# Side-chain requirements of a nanobody against a family 43 glycosylhydrolase

This site on a family 43 glycosylhydrolase from Alteromonadales is rich in glycine and polar residues, with scattered charges and aliphatic side chains. A binder must fit against exposed backbone while compensating for the water it displaces from polar groups. Every structure and binding outcome described here is a computational prediction, not a measurement.

Target sequence: MPVVKMVMAKVIEAPAIVYRDGYYYLFVSVGSCCRGVDSTYTIRFGRATQITGPYLDQNGVNMMNDGGSILDAGNTVWIGPSGQDLFGTGNIVRHAYDANDNGTPKLLISDLNWQNGWPKY

Starting nanobody (VHH): EVQLVESGGGLVQAGGSLRLSCAASGSISRIVKIGWYRQAPGKQRVVVASIVYNGDIDYSNSVKGRFTISRDNAKNTVYLQMNSLKPEDTAVYYCWLLDYYVNSYWGQGTQVTVSS

Numbering is sequential along each chain and follows no antibody scheme. Initially, the binder's CDR1 meets target I70 and A73, and CDR2 meets I70, N75 and T76. CDR3 reaches target K10, G31, S32, T40, R44 and the D66–G68 loop. Each variant is made from and compared with the reference, the best design so far. All substitutions are in the binder.

## 1. Y100N

Y100N, in CDR3, ranks far lower than the starting design. The tyrosine lies against target R44 and hydrogen-bonds to the backbone of D66, G67 and G68, while its own backbone bonds to R44. With asparagine, the nanobody cannot be placed reliably, suggesting that a short amide does not replace the ring's reach and surface.

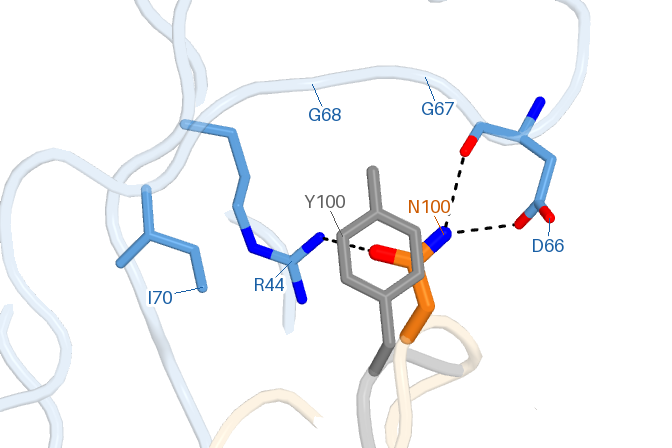
Y100N beside target R44, D66–G68 and I70, with the old side chain gray, the new one orange and target residues blue. Throughout, dashed lines are the polar contacts of just the one model drawn; the text goes by what most predictions agree on, which may be fewer bonds.

## 2. K33T and Y100S

Combining K33T in CDR1 with Y100S is predicted to impair binding severely. In the reference, binder K33 rests on target A73 and hydrogen-bonds to its backbone, while binder Y100 spans target R44 and the D66–G68 loop. Both replacements are shorter, and no dependable binding mode emerges. Their individual costs cannot be separated.

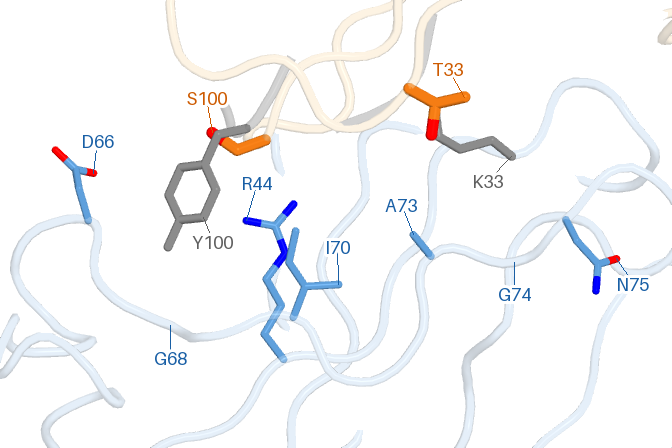
K33T and Y100S, overlaid on the earlier design's pose, with target R44, D66, I70 and A73.

## 3. S50T and V102L

With S50T in CDR2 and V102L in CDR3, the nanobody is much less likely to bind, by the model. Binder S50 only grazes target T76, whereas V102 fits against target K10, G31, S32 and T40. The variant's placement is uncertain. Leucine may crowd the valine's niche, but the branched threonine could also contribute.

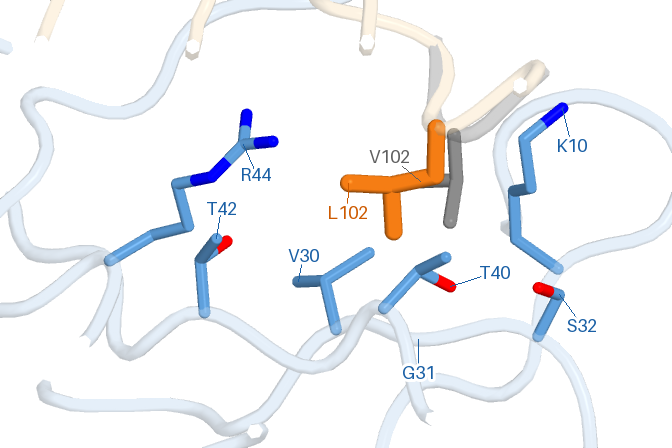
V102L among target K10, V30, G31, S32 and T40.

## 4. S50R

S50R alone ranks far lower. A small serine at the edge of target T76 becomes a long, positively charged residue, and the prediction no longer settles on a trustworthy complex. Arginine may be too large here, or its charge too costly to bury beside neutral residues.

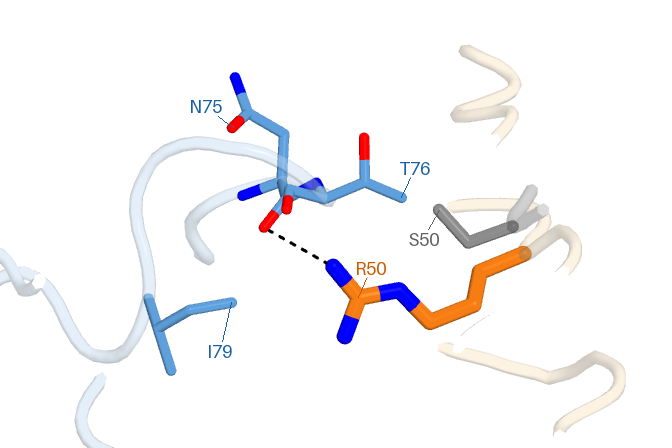
S50R near target N75, T76 and I79.

## 5. Y100F

Y100F is predicted to improve binding and becomes the reference. Removing the hydroxyl replaces hydrogen bonds to target D66–G68 with packing against the same loop, while the R44 contacts persist. Binder R30 gains a hydrogen bond to the target D66 backbone, and binder V102 loses its backbone bond to target S32. The glycine-rich surface may suit a plain ring better than a hydroxyl that must shed water.

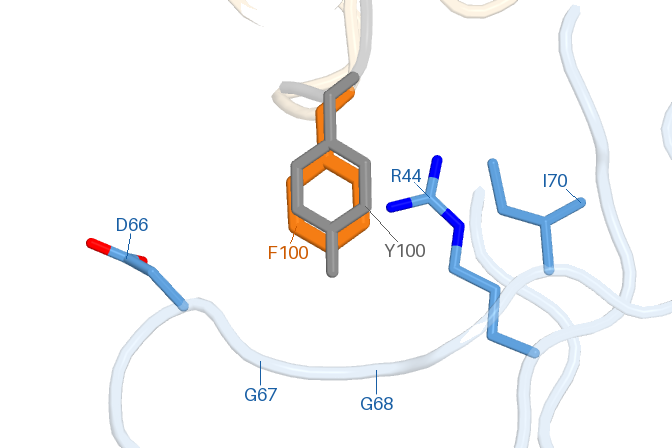
Y100F with target R44, D66–G68 and I70.

## 6. S50Q and Y59I

The CDR2 pair S50Q and Y59I ranks higher, and both are carried forward. Glutamine extends the serine's slight contact with target T76 to G74 and N75, plausibly offering reach without arginine's charge. Position 59 loses its backbone hydrogen bond to T76. Elsewhere, binder Q44 gains packing against target V37, and binder K33 loses packing against target A73. These modest changes do not reveal which substitution helps.

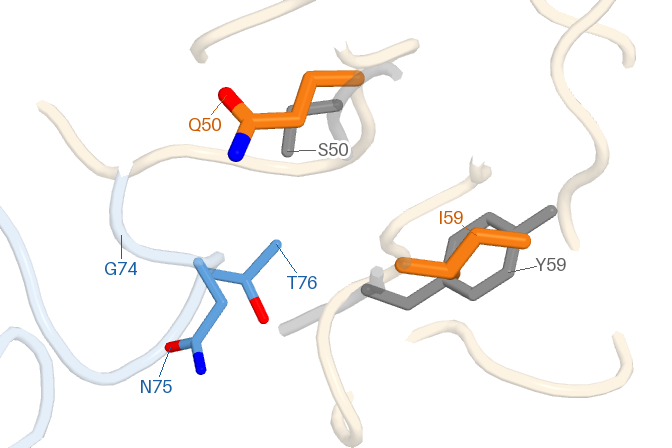
S50Q and Y59I alongside target G74, N75 and T76.

## 7. R30E and D58F

R30E in CDR1 together with D58F in CDR2 makes binding much less likely, by the model. In the reference, R30 bonds to the target D66 backbone, and D58 lies against target N75 and T76, bonding to the latter's backbone. The variant has no reliable orientation. Repulsion between the new glutamate and D66 is plausible, as is crowding by phenylalanine.

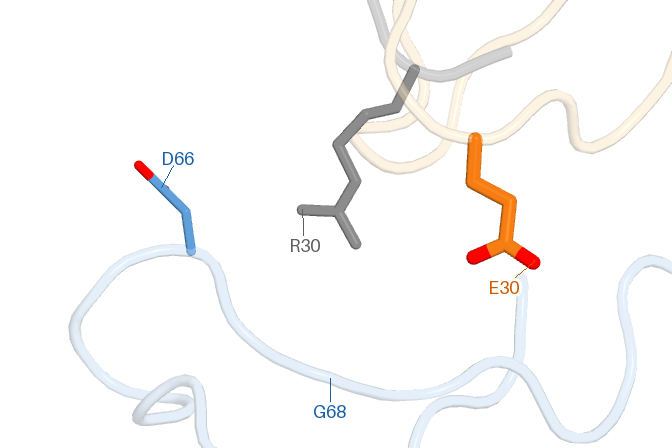
R30E near target D66 and G68.

## 8. D58S and N103K

The variant carrying D58S and the CDR3 substitution N103K ranks lower. Serine keeps the aspartate's contacts and adds a hydrogen bond to target T76, while neither residue at binder position 103 touches the target consistently. Binder Q50 and I59 gain contacts with target N75 and T76, respectively, but binder Q44 leaves target V37. The contacts do not readily explain the decline.

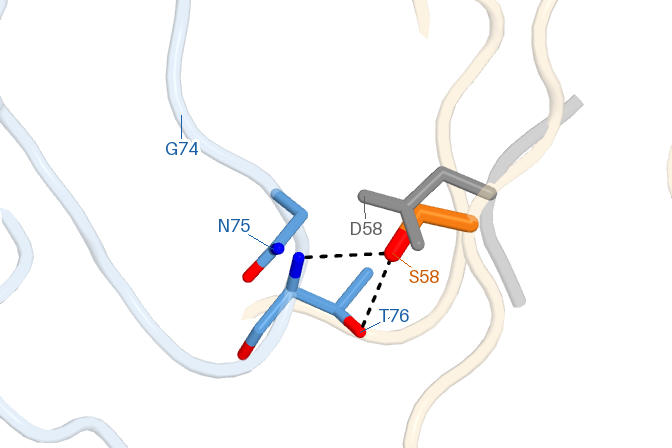
D58S beside target G74, N75 and T76.

## 9. Y101R and V102N

Y101R and V102N, neighbors in CDR3, are together predicted to impair binding. Arginine exchanges the tyrosine's packing against target D66 for a salt bridge. Asparagine keeps contact with target G31 and hydrogen-bonds to T40, but gives up the valine's packing against V30 and S32. The new polar interactions may not repay the lost nonpolar contact.

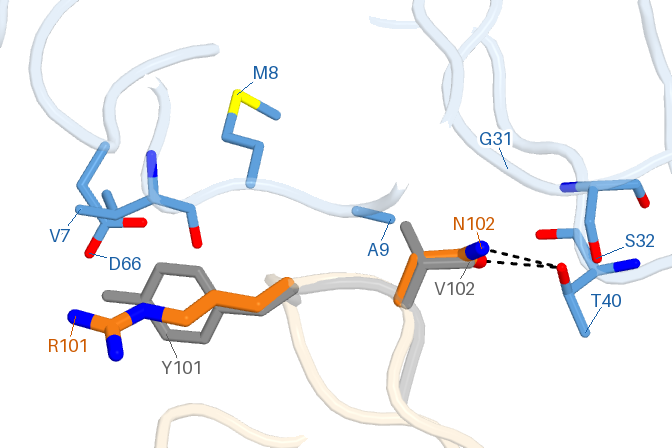
Y101R and V102N with target V7–A9, G31, S32, T40 and D66.

## 10. F100L

F100L ranks far below the reference. Leucine retains the backbone hydrogen bond to target R44 but leans on I70 instead of R44 and D66–G68. Binder R30 also loses its bond to target D66. Hydrophobicity alone therefore seems insufficient, and a flat ring probably fits the arginine and glycine surfaces better than a branched chain.

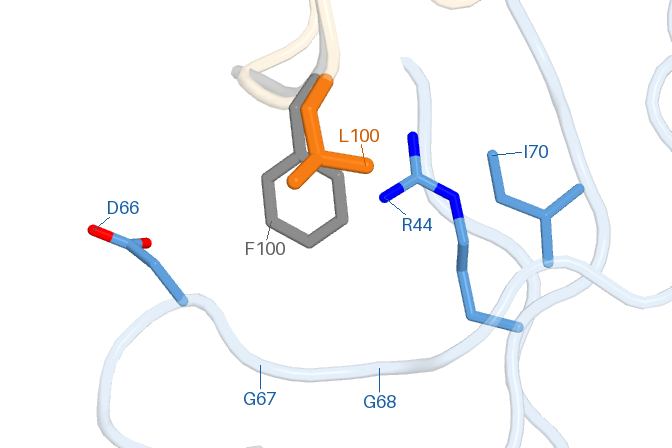
F100L among target R44, D66–G68 and I70.

## 11. I59Y and F100Y

Restoring the original tyrosines through I59Y and F100Y is predicted to impair binding greatly. Y59 recovers its backbone hydrogen bond to target T76. Y100 bonds to the target G68 backbone but loses the phenylalanine's packing along that loop, and binder R30 releases target D66. This agrees with the earlier preference for phenylalanine, although position 59 may share the cost.

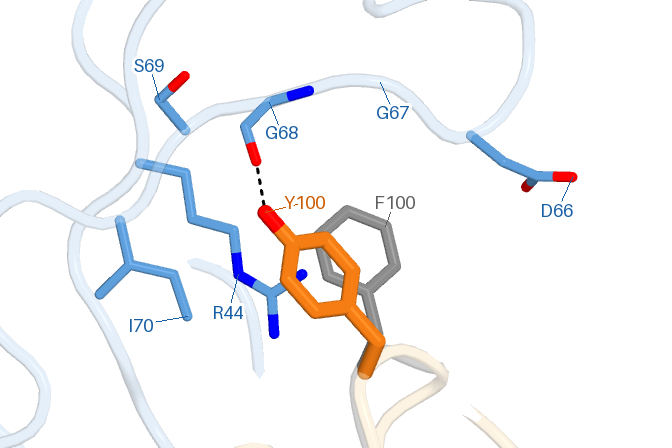
F100Y beside target R44 and D66–I70.

## 12. D58T and I59G

By the model, a nanobody with D58T and I59G is far less likely to bind. Threonine still meets target N75 but loses the aspartate's contacts with T76. Binder G59 and Q50 gain contacts with T76, while binder Q44 separates from target V37. The altered fit at position 58 or glycine's added flexibility could be responsible.

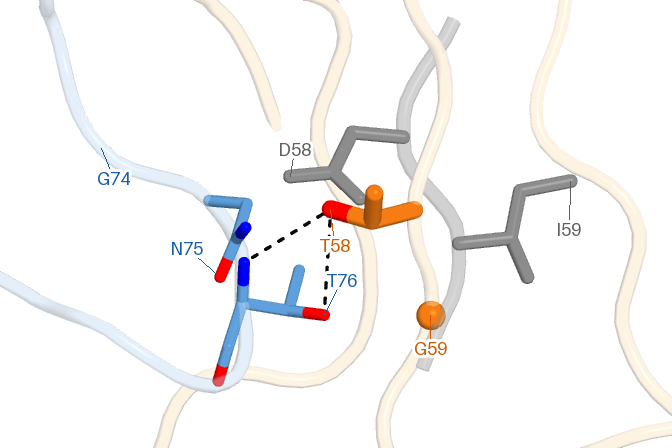
D58T and I59G near target G74, N75 and T76.

## 13. R30H

R30H on its own ranks far lower. Arginine's hydrogen bond to the target D66 backbone disappears, and histidine finds no lasting contact. Binder F100 also loses packing against target G68, although binder V102 regains its bond to target S32. Position 30 appears to need a long hydrogen-bond donor to reach the loop.

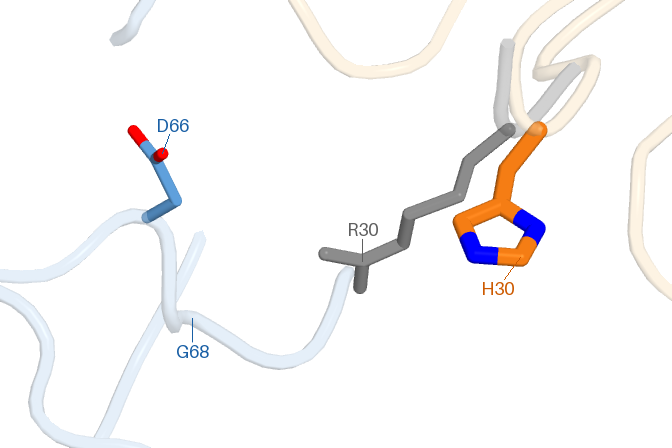
R30H with target D66 and G68.

## 14. D58E

D58E is predicted to impair binding. Glutamate preserves the charge and the contact with target N75, but loses packing against T76 and the hydrogen bond to its backbone. Binder K33 regains packing against target A73. The extra methylene probably positions the carboxylate less well for this loop.

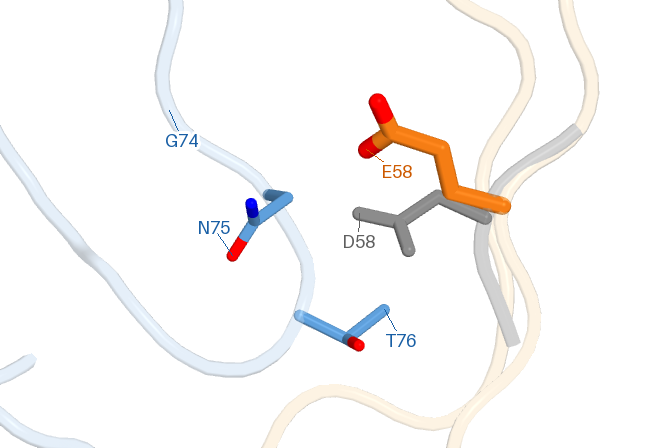
D58E alongside target G74, N75 and T76.

## 15. Y101K and Y105L

The CDR3 combination Y101K and Y105L ranks lower. Where Y101 rests on target D66, lysine only brushes D66 and K10. L105 reaches target K5, whereas Y105 has no stable partner. Binder R30 and F100 both lose contact with D66, and F100 picks up target I70. A looser hold around D66 may outweigh these additions.

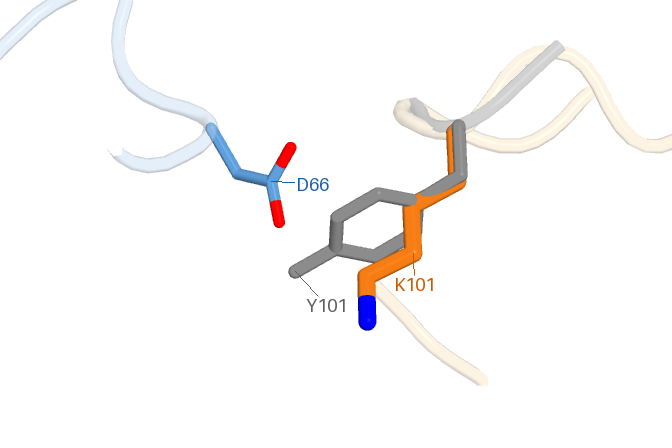
Y101K beside target D66.

## 16. Y53E and D58S

With Y53E and D58S in CDR2, the nanobody is more likely to bind, by the model, and this variant becomes the reference. E53 only skims target I70, giving up the tyrosine's hydrogen bond to the I70 backbone and its packing against I70 and A73. S58 keeps contact with target N75 but not T76.

The nanobody also shifts. Its R30 switches from the backbone of target D66 to that of G68, its Q50 bonds to the target G74 backbone, and its V52 settles against target A73. Binder Q44 and F100 lose packing against target V37 and G68, respectively. The gain may come from this repositioning, and neither substitution can be credited alone.

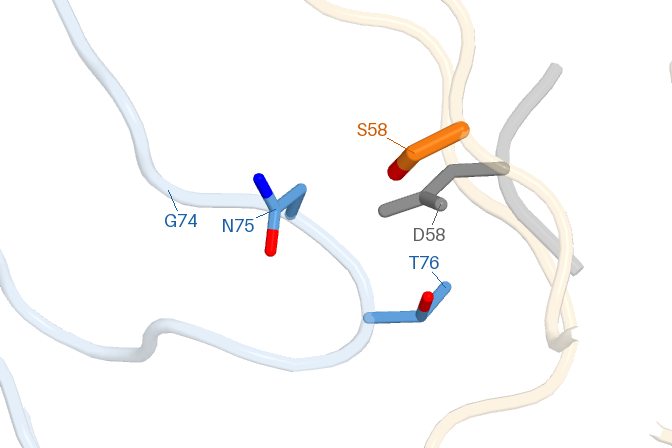
D58S with target G74, N75 and T76.

## 17. N54R and Y101H

N54R in CDR2 with Y101H in CDR3 ranks lower. N54 hydrogen-bonds to the target I70 backbone, whereas arginine makes only glancing contact with target Q58. Histidine stays against target D66 but lacks the tyrosine's hydrogen bond to it, and binder V32 loses packing against target I70. Contacts gained at target A73 and T76 apparently do not compensate.

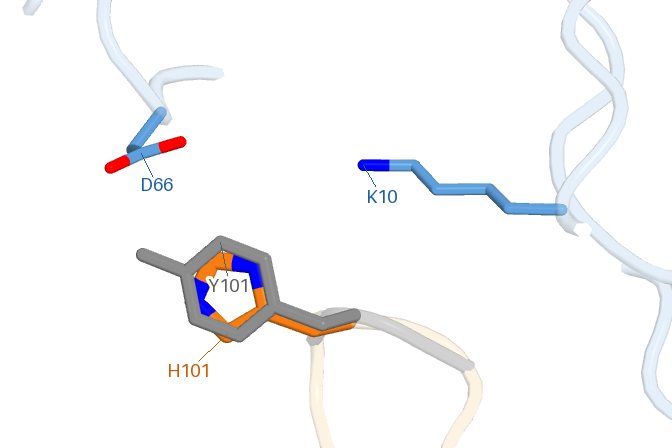
Y101H near target K10 and D66.

## The final design and what the site favors

Variant 16 is the best design overall, carrying S50Q, Y53E, D58S, Y59I and Y100F. It ranks far higher than the starting nanobody, and its interface is predicted with confidence.

Final sequence: EVQLVESGGGLVQAGGSLRLSCAASGSISRIVKIGWYRQAPGKQRVVVAQIVENGDISISNSVKGRFTISRDNAKNTVYLQMNSLKPEDTAVYYCWLLDFYVNSYWGQGTQVTVSS

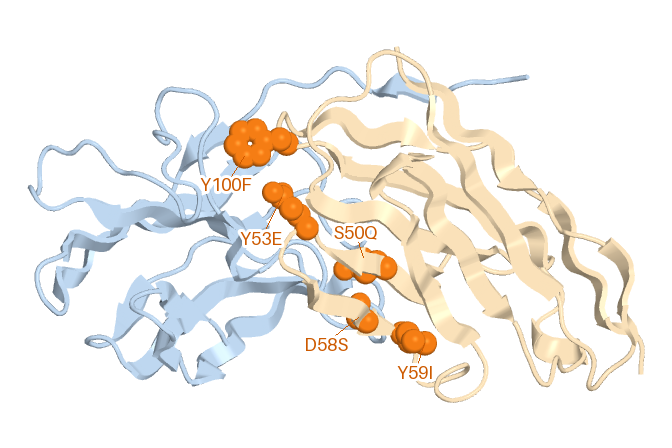
The final complex, with the target pale blue, the binder pale orange and side chains that differ from the start as orange spheres.

The predictions most clearly favor an aromatic ring without a hydroxyl at binder position 100, against target R44 and the D66–G68 loop, and arginine at position 30 to reach that loop's backbone. Single substitutions support both preferences. Paired substitutions suggest keeping tyrosine at 101 against target D66 and a compact valine at 102 against target K10, G31 and S32. Binder V32, V47 and L98 add nonpolar contact with target I70, T76 and T40, respectively, although no variant tests them.

Along target I70–T76, the favored design bonds to exposed backbone through the polar residues K33, Q50 and N54, and places V52 against target A73. A short, unbranched polar residue appears to suit position 58, with serine's value depending on its context. The benefits of Q50 with I59, and of E53 with S58, are supported only as pairs.

The predictions disfavor small polar or aliphatic residues at 100, histidine at 30, arginine at 50 and glutamate at 58. An added hydrogen bond or salt bridge does not by itself raise the ranking, particularly when packing is lost alongside it.